Shaping a nanobody against methylglyoxal synthase

The surface this nanobody covers on methylglyoxal synthase from Leptospira interrogans serogroup Icterohaemorrhagiae serovar Lai is made of short strands, the loops beside them and parts of nearby helices. It offers exposed backbone, tyrosine rings, a proline and a mixture of acidic and basic side chains.

The target sequence is: MKEVSVPAIKRIVLIAHDNRKEDLVNWVKTHREILSKHQLYGTGTTGKLISEETELPVYRFLSGPLGGDQQIGAKIAEGDLDIVIFFWDPLTAQPHDPDVKALLRIAVLYNVPMACNRSTADYMISSPQFTKTYKKILLSYNTKVKKD

The starting binder, a nanobody of 123 residues, is: QVQLVESGGGLVQPGGSLRLSCAASGFTFEDYSMTWVRQAPGKGPEWIATISSKGFTYYDDSTKGRFTISRDNAKNTLYLQMTSLKPEDTALYYCAKLPRGAYANDFESADYRGPGTQVTVSS

Here is the predicted structure of the unmutated complex.
């Protein structure tokens, strides 16, 4: 097992499916004071909408259909993202939904906290760990990761 | 009136270093995100890096690790420290001011840009 230090200023990616974008933007507005102290990232339309609605600078990955989820997965694997907020839509199938599973898998693999709904995001942002240096544990995957 | 003036370009050998500066005037520099963009002949503009008003930095992957953006709000000056320069880094480098509400890598929404400074990397 390996300890990795997560800095006090977090790199936070904000992702939402189309029907969840308004909820995510409202959540960001509610917590603007805290979120303004962190580095923010987002996919395509979500990143643009958050920047416009809150005036917080958000780095914009490509949209999901254009590979934004792949860009995010790569950043997680490289240790360049600390927190994932991904409001996904469980009721509407979309062509890009398969990337949801890939993102969940990579976040679990690299022990990146992930909130998939507002309640979890509320608990997460209320934690002292959200604004403090935090040590997370990585498993040594060189030896024993099993596939199905 | 908003004015951005770049300097520090020139001819450098591969592997060399340059530090670009962008002197800003005519607006409250510390309140805005600032960005560097480059454009090589015959190519479209390429975003390099942005630094927010709070000092958070964002980089394009192609130059990450080699280029460092910084700002000095007391001097109204934006910087780009470039190291390990390659011939493909040859371009006109210009700084730009992002409006409020622009996302960090939204160089196309810049409301003001400078004339640029030429960087040429050649053996």
């Amino acid at each position: 097992m390996k300890e990795v230090s997560v800095p006090a200023i977090k790199r936070i990616v904000l992702i939402a499916h189309d029907n969840r974008k308004e909820d995510l933007v409202n959540w960001v507005k509610t917590h603007r004071e805290i979120l303004s102290k962190h580095q923010l990232y987002g996919t395509g339309t979500t990143g643009k909408l958050i920047s416009e609605e809150t005036e917080l600078p958000v780095y914009r990955f490509l949209s999901g259909p254009l590979g934004g989820d792949q860009q995010i997965g790569a950043k997680i694997a490289e240790g360049d993202l600390d927190i994932v907020i991904f409001f996904w839509d469980p009721l509407t199938a979309q062509p890009h939904d398969p990337d949801v599973k890939a993102l969940l898998r990579i976040a679990v693999l690299y022990n990146v906290p992930m909130a998939c709904n507002r309640s979890t995001a509320d608990y997460m942002i209320s934690s002292p760990q959200f604004t403090k240096t935090y040590k997370k544990i990585l498993l040594s995957y060189n030896t024993k990761v099993k596939k199905d | 009136q908003v004015q951005l003036v770049e300097s520090g370009g020139g001819l450098v050998q591969p592997g060399g270093s340059l530090r670009l500066s962008c002197a800003a005037s005519g607006f409250t520099f510390e309140d805005y995100s600032m960005t560097w963009v480059r454009q090589a002949p015959g190519k479209g503009p390429e975003w390099i890096a942005t630094i927010s008003s709070k000092g958070f930095t964002y980089y394009d992957d192609s130059t990450k690790g080699r280029f460092t953006i910084s700002r000095d709000n007391a001097k109204n000056t934006l910087y780009l420290q470039m190291t390990s320069l390659k011939p493909e880094d040859t371009a006109l480098y210009y700084c730009a001011k992002l409006p409020r509400g622009a996302y960090a890598n939204d160089f196309e929404s810049a409301d003001y840009r400078g004339p640029g400074t030429q960087v040429t990397v050649s053996s």

All structures here are computer models, and all effects on binding are predicted from them rather than measured. Numbering is sequential along each chain and follows no antibody scheme.

The binder meets the target through its CDR2 and CDR3 loops and part of its framework. Each trial alters the working design, meaning the best binder so far, and is compared with it. Changes carry forward only when they improve on it.

1. What happens with K54L/A104P, which puts leucine in CDR2 and proline in CDR3? The pair underperforms the starting design in silico by a wide margin. Beforehand, binder Lys54 rests against target Ser36, while binder Ala104 touches target Tyr59 and shares a backbone hydrogen bond with target Val58. Afterwards the binder cannot be placed reliably. Proline has no amide hydrogen and restricts the backbone, so it may spoil that pairing, though this trial cannot separate the two changes.

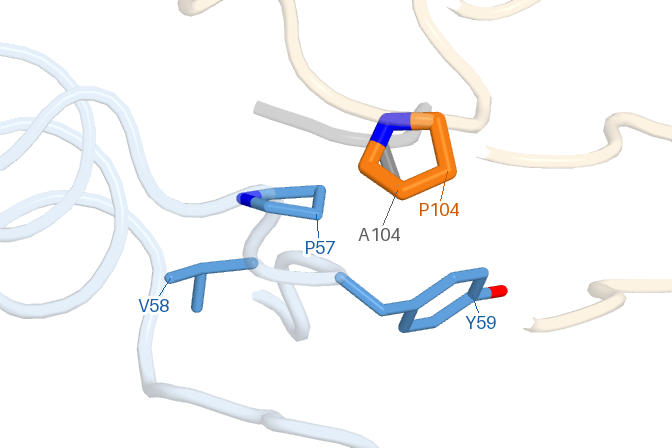
A104P is shown with the old side chain in gray, the new one in orange, and target Pro57, Val58 and Tyr59 in blue. Each close-up shows one of several predicted models, with close polar atoms joined by dashes; the text goes by what most predictions agree on, which may be fewer bonds.

2. How does an aromatic ring fare in CDR2, with K54Y alone? It greatly underperforms in silico. Where the lysine lay against target Ser36, there is now no dependable model of the complex to inspect. A broad, rigid ring may fit this spot less easily than a flexible chain.

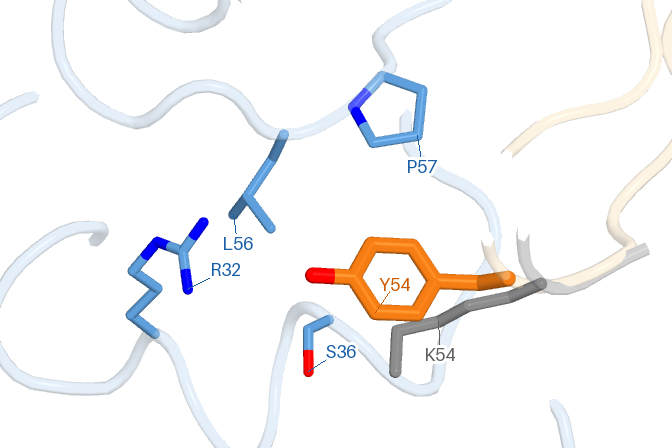
K54Y is shown with target Arg32, Ser36, Leu56 and Pro57.

3. Suppose CDR3 takes on opposite charges through Y103R/N105E: what follows? In silico, the variant underperforms badly. Binder Tyr103 had lain against target Lys48 and Arg60, hydrogen bonding to the latter, and binder Asn105 had touched target Tyr59 and Arg60 and bonded to the Arg60 backbone. No trustworthy arrangement remains. An arginine facing these basic residues could be repelled, although the glutamate may share the blame.

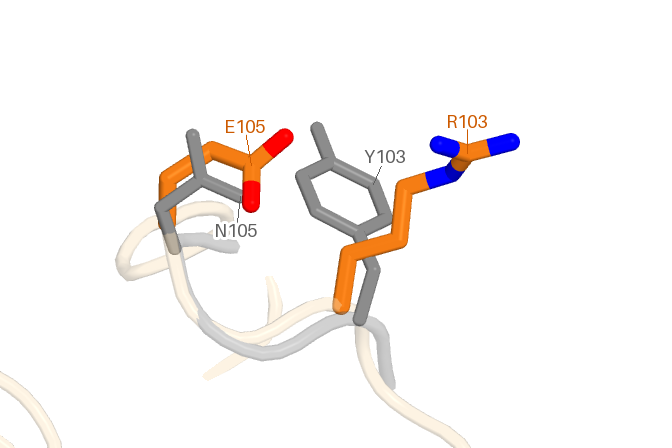
Y103R/N105E is shown with the old binder laid onto the new pose.

4. What about K54R/R100N, which adds an arginine to CDR2 and removes one from CDR3? This combination heavily underperforms in silico. The original residues meet target Ser36 and Glu55 respectively, and the variant's position on the target is uncertain. K54R preserves a positive charge while R100N removes one beside an acid, making the latter the more natural suspect.

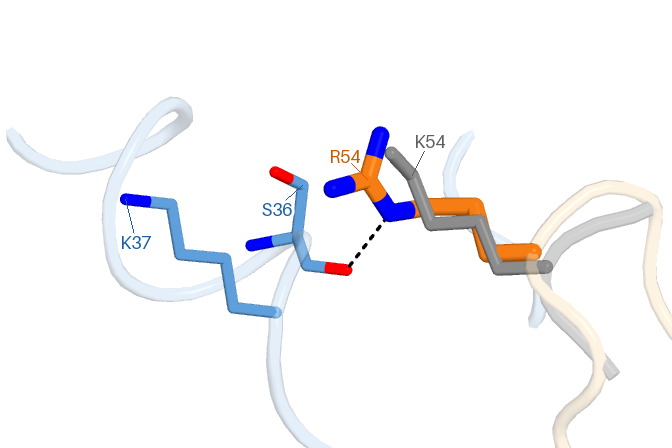
K54R appears beside target Ser36 and Lys37.

5. And if that CDR2 change has a different partner in CDR3, as K54R/G101K? The variant outperforms in silico by a large margin and becomes the working design. Binder Arg54 keeps the contact with target Ser36, though it approaches the like charge of target Arg32. Binder Gly101 had a backbone hydrogen bond to target Glu52, whereas Lys101 lies against both Glu52 and Glu55. A long, positive side chain plausibly suits these acids, but neither change is tested alone.

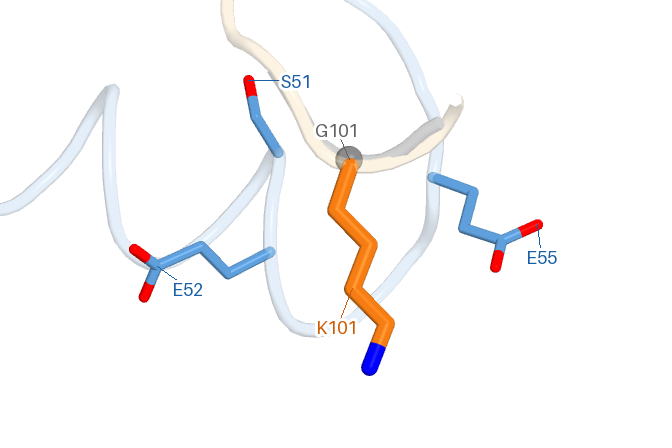
G101K is drawn with target Ser51, Glu52 and Glu55.

6. How does Y59W/K101R, enlarging a side chain in both CDR2 and CDR3, compare? It underperforms the working design in silico. Binder position 59 only grazes the target's own Tyr59 with either ring. Binder Arg101 replaces lysine's packing against target Glu52 with a hydrogen bond to its backbone, and adds a salt bridge to target Glu55. Elsewhere, binder Tyr58 loses touch with target Gln39. The new bonds look attractive, so the contacts do not readily explain the result.

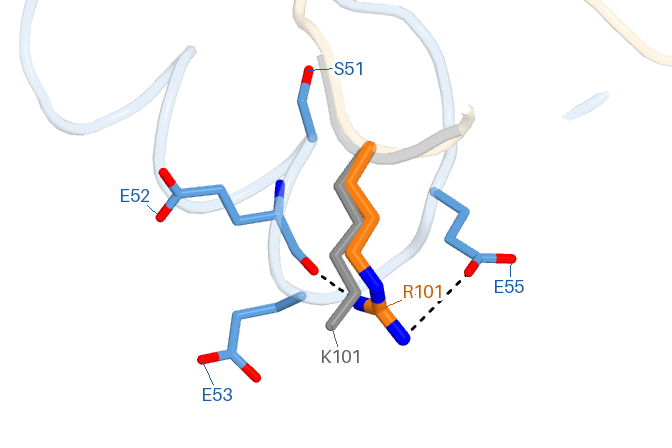
K101R is shown with target Ser51, Glu52, Glu53 and Glu55.

7. What do hydrophobic side chains in CDR1 and CDR3, S33L/K101V, bring? Together they underperform sharply in silico. Binder Leu33 settles against target Pro57, which serine hardly reached, but binder Val101 retains only target Glu55 from lysine's contacts. Target Arg60 also loses its hydrogen bond from binder Tyr103 and its packing with binder Asn105. Those losses, with the missing charge, may outweigh the added nonpolar contact.

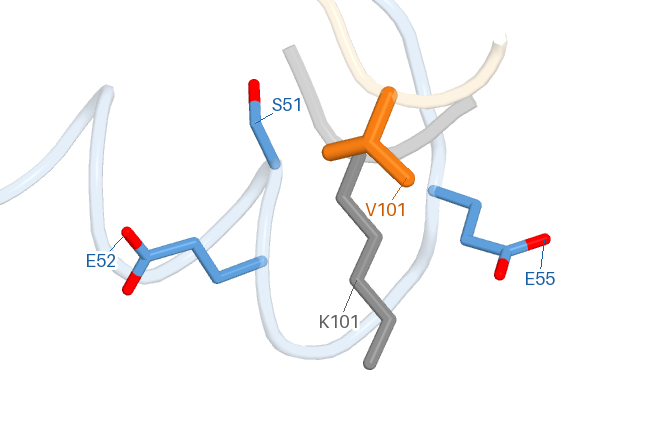
K101V appears with target Ser51, Glu52 and Glu55.

8. Does it matter which basic residue CDR3 carries, as R100K asks? It does: lysine outperforms arginine in silico, and R100K joins the working design. Binder Arg100 had both touched target Glu55 and formed a salt bridge with it. Lys100 keeps the contact and the positive charge without the modelled bridge, so the contacts leave this gain unexplained.

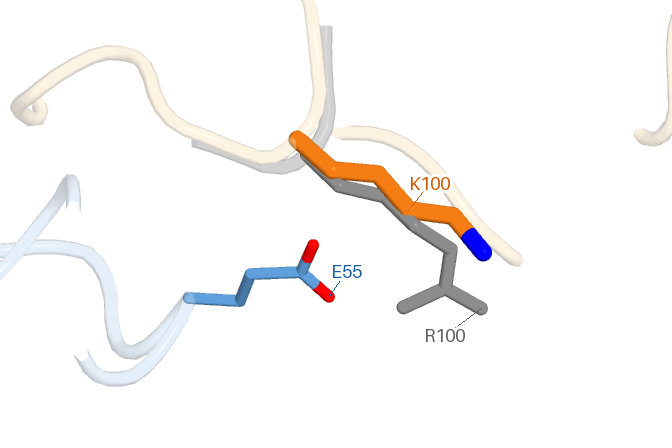
R100K is drawn beside target Glu55.

9. What does Y103R do in CDR3 on its own? The variant underperforms in silico, and by a lot. The tyrosine's contacts with target Lys48 and Arg60 give way to a complex that cannot be modelled with confidence. This time the arginine is isolated as the cause, which supports the inference that a positive charge is unwelcome beside this basic patch.

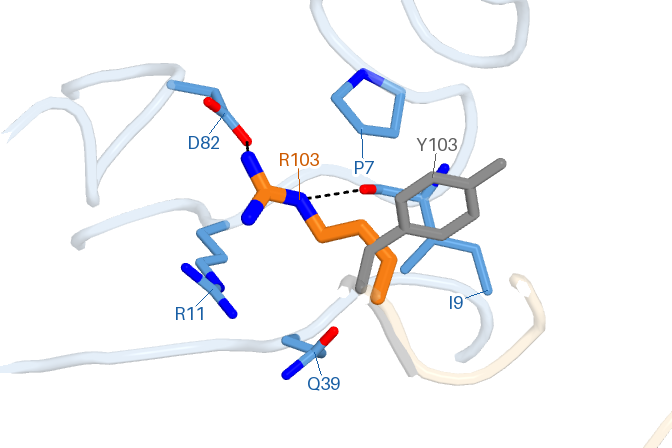
Y103R is shown with the old binder laid onto the new pose, alongside target Pro7, Ile9, Arg11, Gln39 and Asp82.

10. How does a shorter, neutral side chain in CDR3, K101N, fare? It strongly underperforms in silico. Binder Lys101 rests against target Glu52, while asparagine merely brushes Ser51, Glu52 and Glu55, and binder Tyr58 loses its contact with target Gln39. Lysine's reach, its charge or both probably matter at this acidic patch.

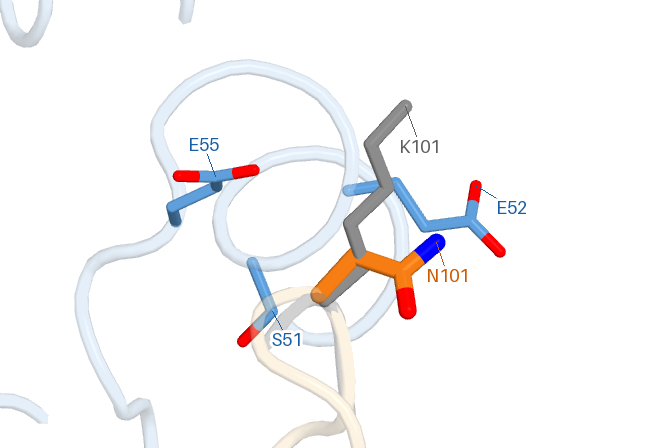
K101N is shown near target Ser51, Glu52 and Glu55.

11. What comes of a larger ring in CDR2, with F56W? Tryptophan underperforms phenylalanine in silico by a wide margin. Binder Phe56 nestles among target Ile9, Lys37, His38 and Gln39. Trp56 gives up His38 and bonds to the backbone of target Ser36, while binder Tyr58 gains hydrogen bonds to the target backbone at Leu40 and Pro57. However, binder Ala104 and Asn105 lose their packing against target Tyr59 and Arg60 respectively. Accommodating the larger ring may come at the expense of CDR3's fit.

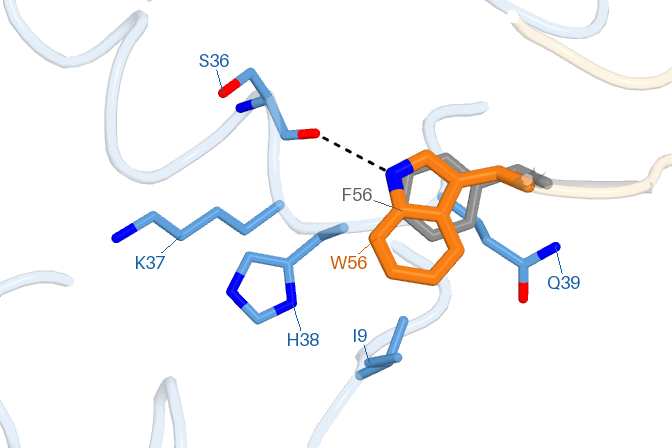
F56W is drawn among target Ile9, Ser36, Lys37, His38 and Gln39.

12. What if CDR3 regains its glycine and acquires an acid, through K101G/N105D? In silico, this pair underperforms severely. Binder Lys101 had met target Glu52, and binder Asn105 had bonded to the backbone of target Arg60, but the variant finds no convincing placement. Aspartate lacks asparagine's side-chain hydrogen bond donor, which could compound the loss of the lysine.

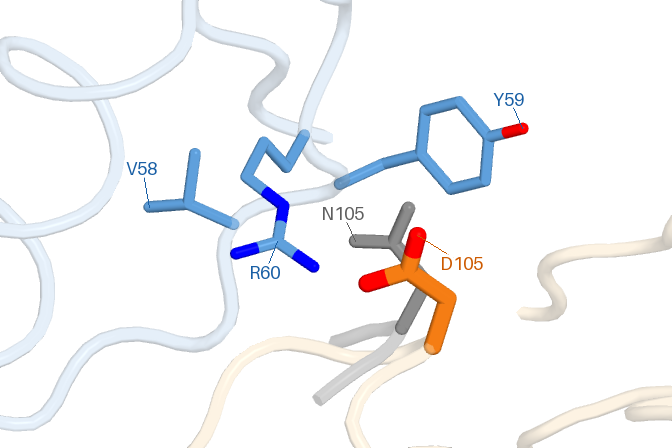
N105D appears with target Val58, Tyr59 and Arg60.

13. Where does Y58Q/N105G, trimming both CDR2 and CDR3, lead? To a design that greatly underperforms in silico. Binder Tyr58 normally lies against target Gln39, Tyr41 and Tyr59, and binder Asn105 against target Tyr59 and Arg60. With the ring and the asparagine side chain gone, the modelled complex is unreliable, perhaps because both loops lose support around target Tyr59.

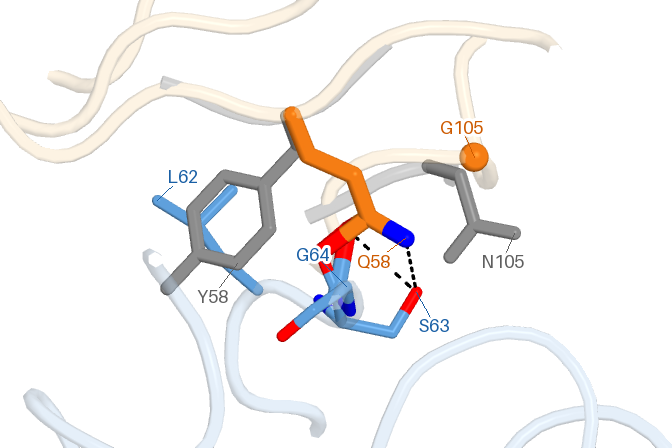
Y58Q/N105G is shown with the old binder laid onto the new pose, near target Leu62, Ser63 and Gly64.

14. How about serine in CDR2 with arginine in CDR3, Y58S/K101R? The result heavily underperforms in silico. Binder Tyr58 had met the target's tyrosines and binder Lys101 its Glu52, while the new pose is too uncertain to assign contacts. K101R was part of a milder setback in trial 6, which suggests, without proving, that removing the ring does much of the damage.

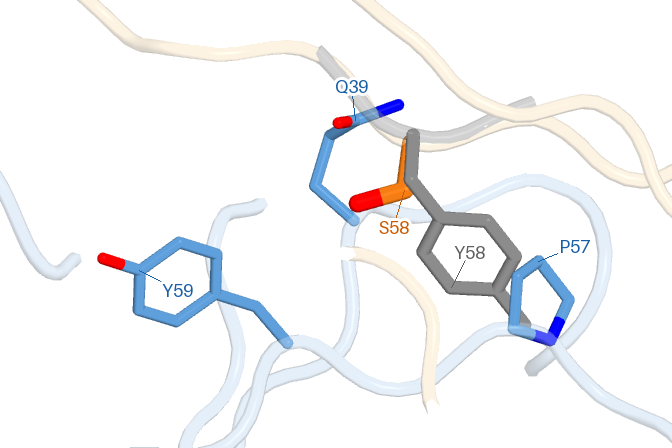
Y58S is shown with the old binder laid onto the new pose, beside target Gln39, Pro57 and Tyr59.

15. What happens when a tyrosine in each of those loops turns aliphatic, in Y58V/Y103M? The variant underperforms sharply in silico. Binder Val58 only skims target Gln39, Leu40, Pro57 and Tyr59. Binder Met103 touches target Gly47, Lys48, Val58 and Arg60 but lacks tyrosine's hydrogen bond. The binder shifts, and its Phe56 leaves target Ile9, Lys37 and His38 for Ser36, Leu56 and Pro57. Valine may be too short to hold CDR2 in place, though methionine could contribute.

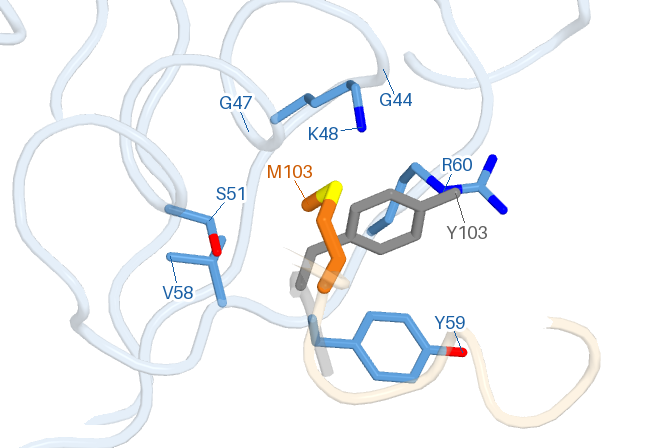
Y103M is drawn with target residues including Gly47, Lys48, Val58 and Arg60.

16. What do small hydroxyl side chains in CDR2 and CDR3, R54T/A102S, do? They underperform in silico by a large margin. Binder Thr54 escapes target Arg32 but loses Ser36 and has no lasting contact. Binder Ser102 brushes target Ser51, where alanine also brushed Pro57. Binder Lys64 trades its closeness to target Lys75 for a salt bridge with Glu78, yet binder Phe56 loses target Gln39 and binder Lys101 loses target Glu52. The lost packing seems to outweigh the improved charge pairing.

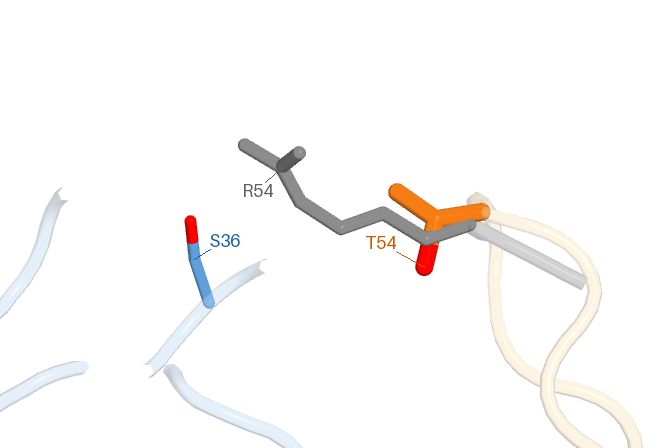
R54T appears with target Ser36.

17. How does the interface respond to more bulk in CDR2 and CDR3, with T57L/A104F? In silico, the design underperforms badly. Binder Thr57 and Ala104 make backbone hydrogen bonds with target Gln39 and Val58 respectively, and no credible pose emerges once they are replaced. Such bonds bring the chains close together, so either new side chain may be too large for the space.

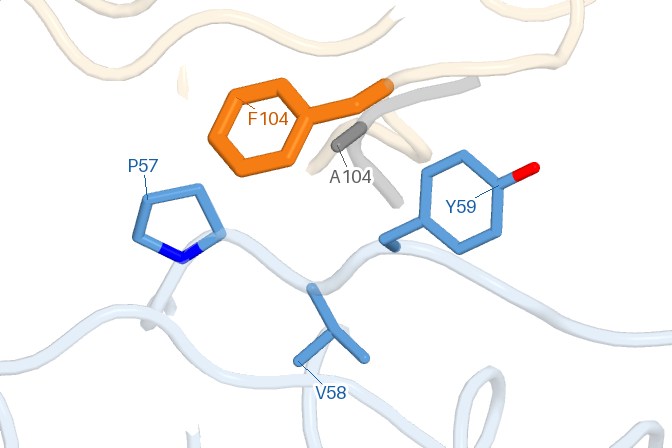
A104F is shown with target Pro57, Val58 and Tyr59.

18. What does leucine do in CDR2 as a lone change, R54L? It underperforms in silico, but only slightly. Binder Leu54 preserves the contact with target Ser36 and removes the like charge near target Arg32, while binder Asn105 loses its packing against target Arg60. Positive charge therefore seems dispensable here at small cost, and proline looks the likelier culprit in trial 1.

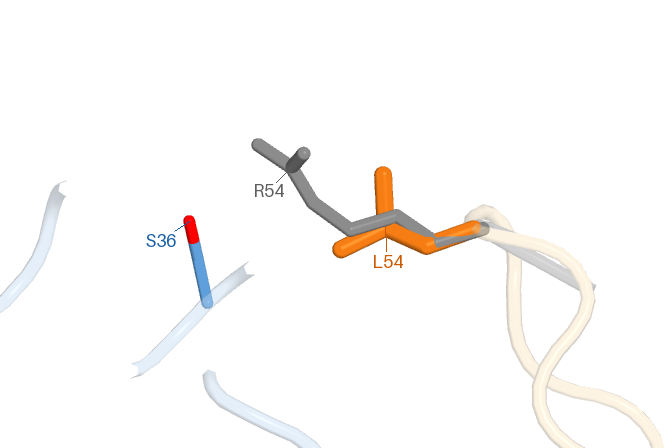
R54L is drawn beside target Ser36.

19. What follows from neighboring branched residues in CDR3, Y103T/A104V? The pair outperforms the working design in silico, and both changes are kept. Binder Thr103 still touches target Arg60, giving up tyrosine's hydrogen bond and its contact with target Lys48. Binder Val104 retains the backbone bond to target Val58 and extends its packing from Tyr59 to Pro57 and Val58. A snugger fit by valine could explain the gain, but neither change is isolated.

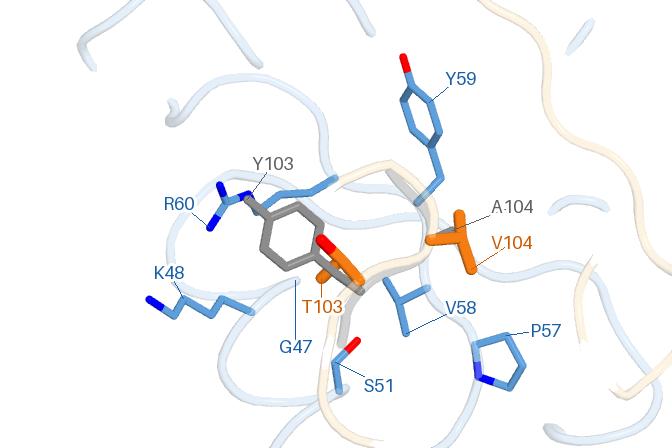
Y103T/A104V is shown with target residues including Lys48, Pro57, Val58, Tyr59 and Arg60.

The best design overall comes from trial 19 and carries K54R/R100K/G101K/Y103T/A104V. It far outperforms the starting nanobody in silico, and its interface is predicted with confidence.

Its sequence is: QVQLVESGGGLVQPGGSLRLSCAASGFTFEDYSMTWVRQAPGKGPEWIATISSRGFTYYDDSTKGRFTISRDNAKNTLYLQMTSLKPEDTALYYCAKLPKKATVNDFESADYRGPGTQVTVSS

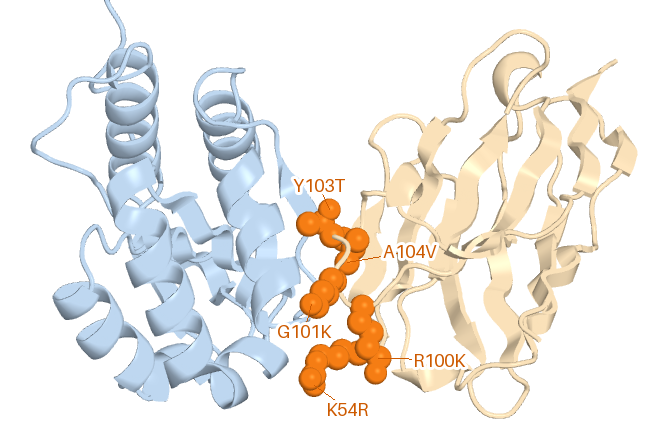
The whole final complex is shown with the target in pale blue, the binder in pale orange and the side chains that differ from the start as orange spheres.

So what does this target want from a binder? In CDR2, the predictions favor Phe56 against target Ile9, Lys37, His38 and Gln39, and Tyr58 against target Gln39, Tyr41 and Tyr59, with binder Thr57 keeping its backbone bond between them. Binder position 54 does best with arginine, with leucine close behind, although it has no clear contact in the final model. Binder Trp47, Ser52, Asp61 and Lys64 meet target Tyr59, Pro57, Lys75 and Asp80 respectively, but no trial tests them.

In CDR3, the predictions favor lysines at 100 and 101 facing the target's acidic Glu52 and Glu55. They also favor threonine at 103 paired with a compact valine at 104, bonded to the backbone of target Val58, and Asn105 bonded to the backbone of target Arg60.

They disfavor tyrosine at binder position 54, tryptophan at 56, asparagine at 101 and arginine at 103. On the weaker evidence of paired changes, they also disfavor shrinking Tyr58, removing the charge at 100, placing proline or a large ring at 104 and replacing Asn105. Extra hydrogen bonds and salt bridges do not by themselves improve predicted binding here, where keeping both loops seated together appears to matter more.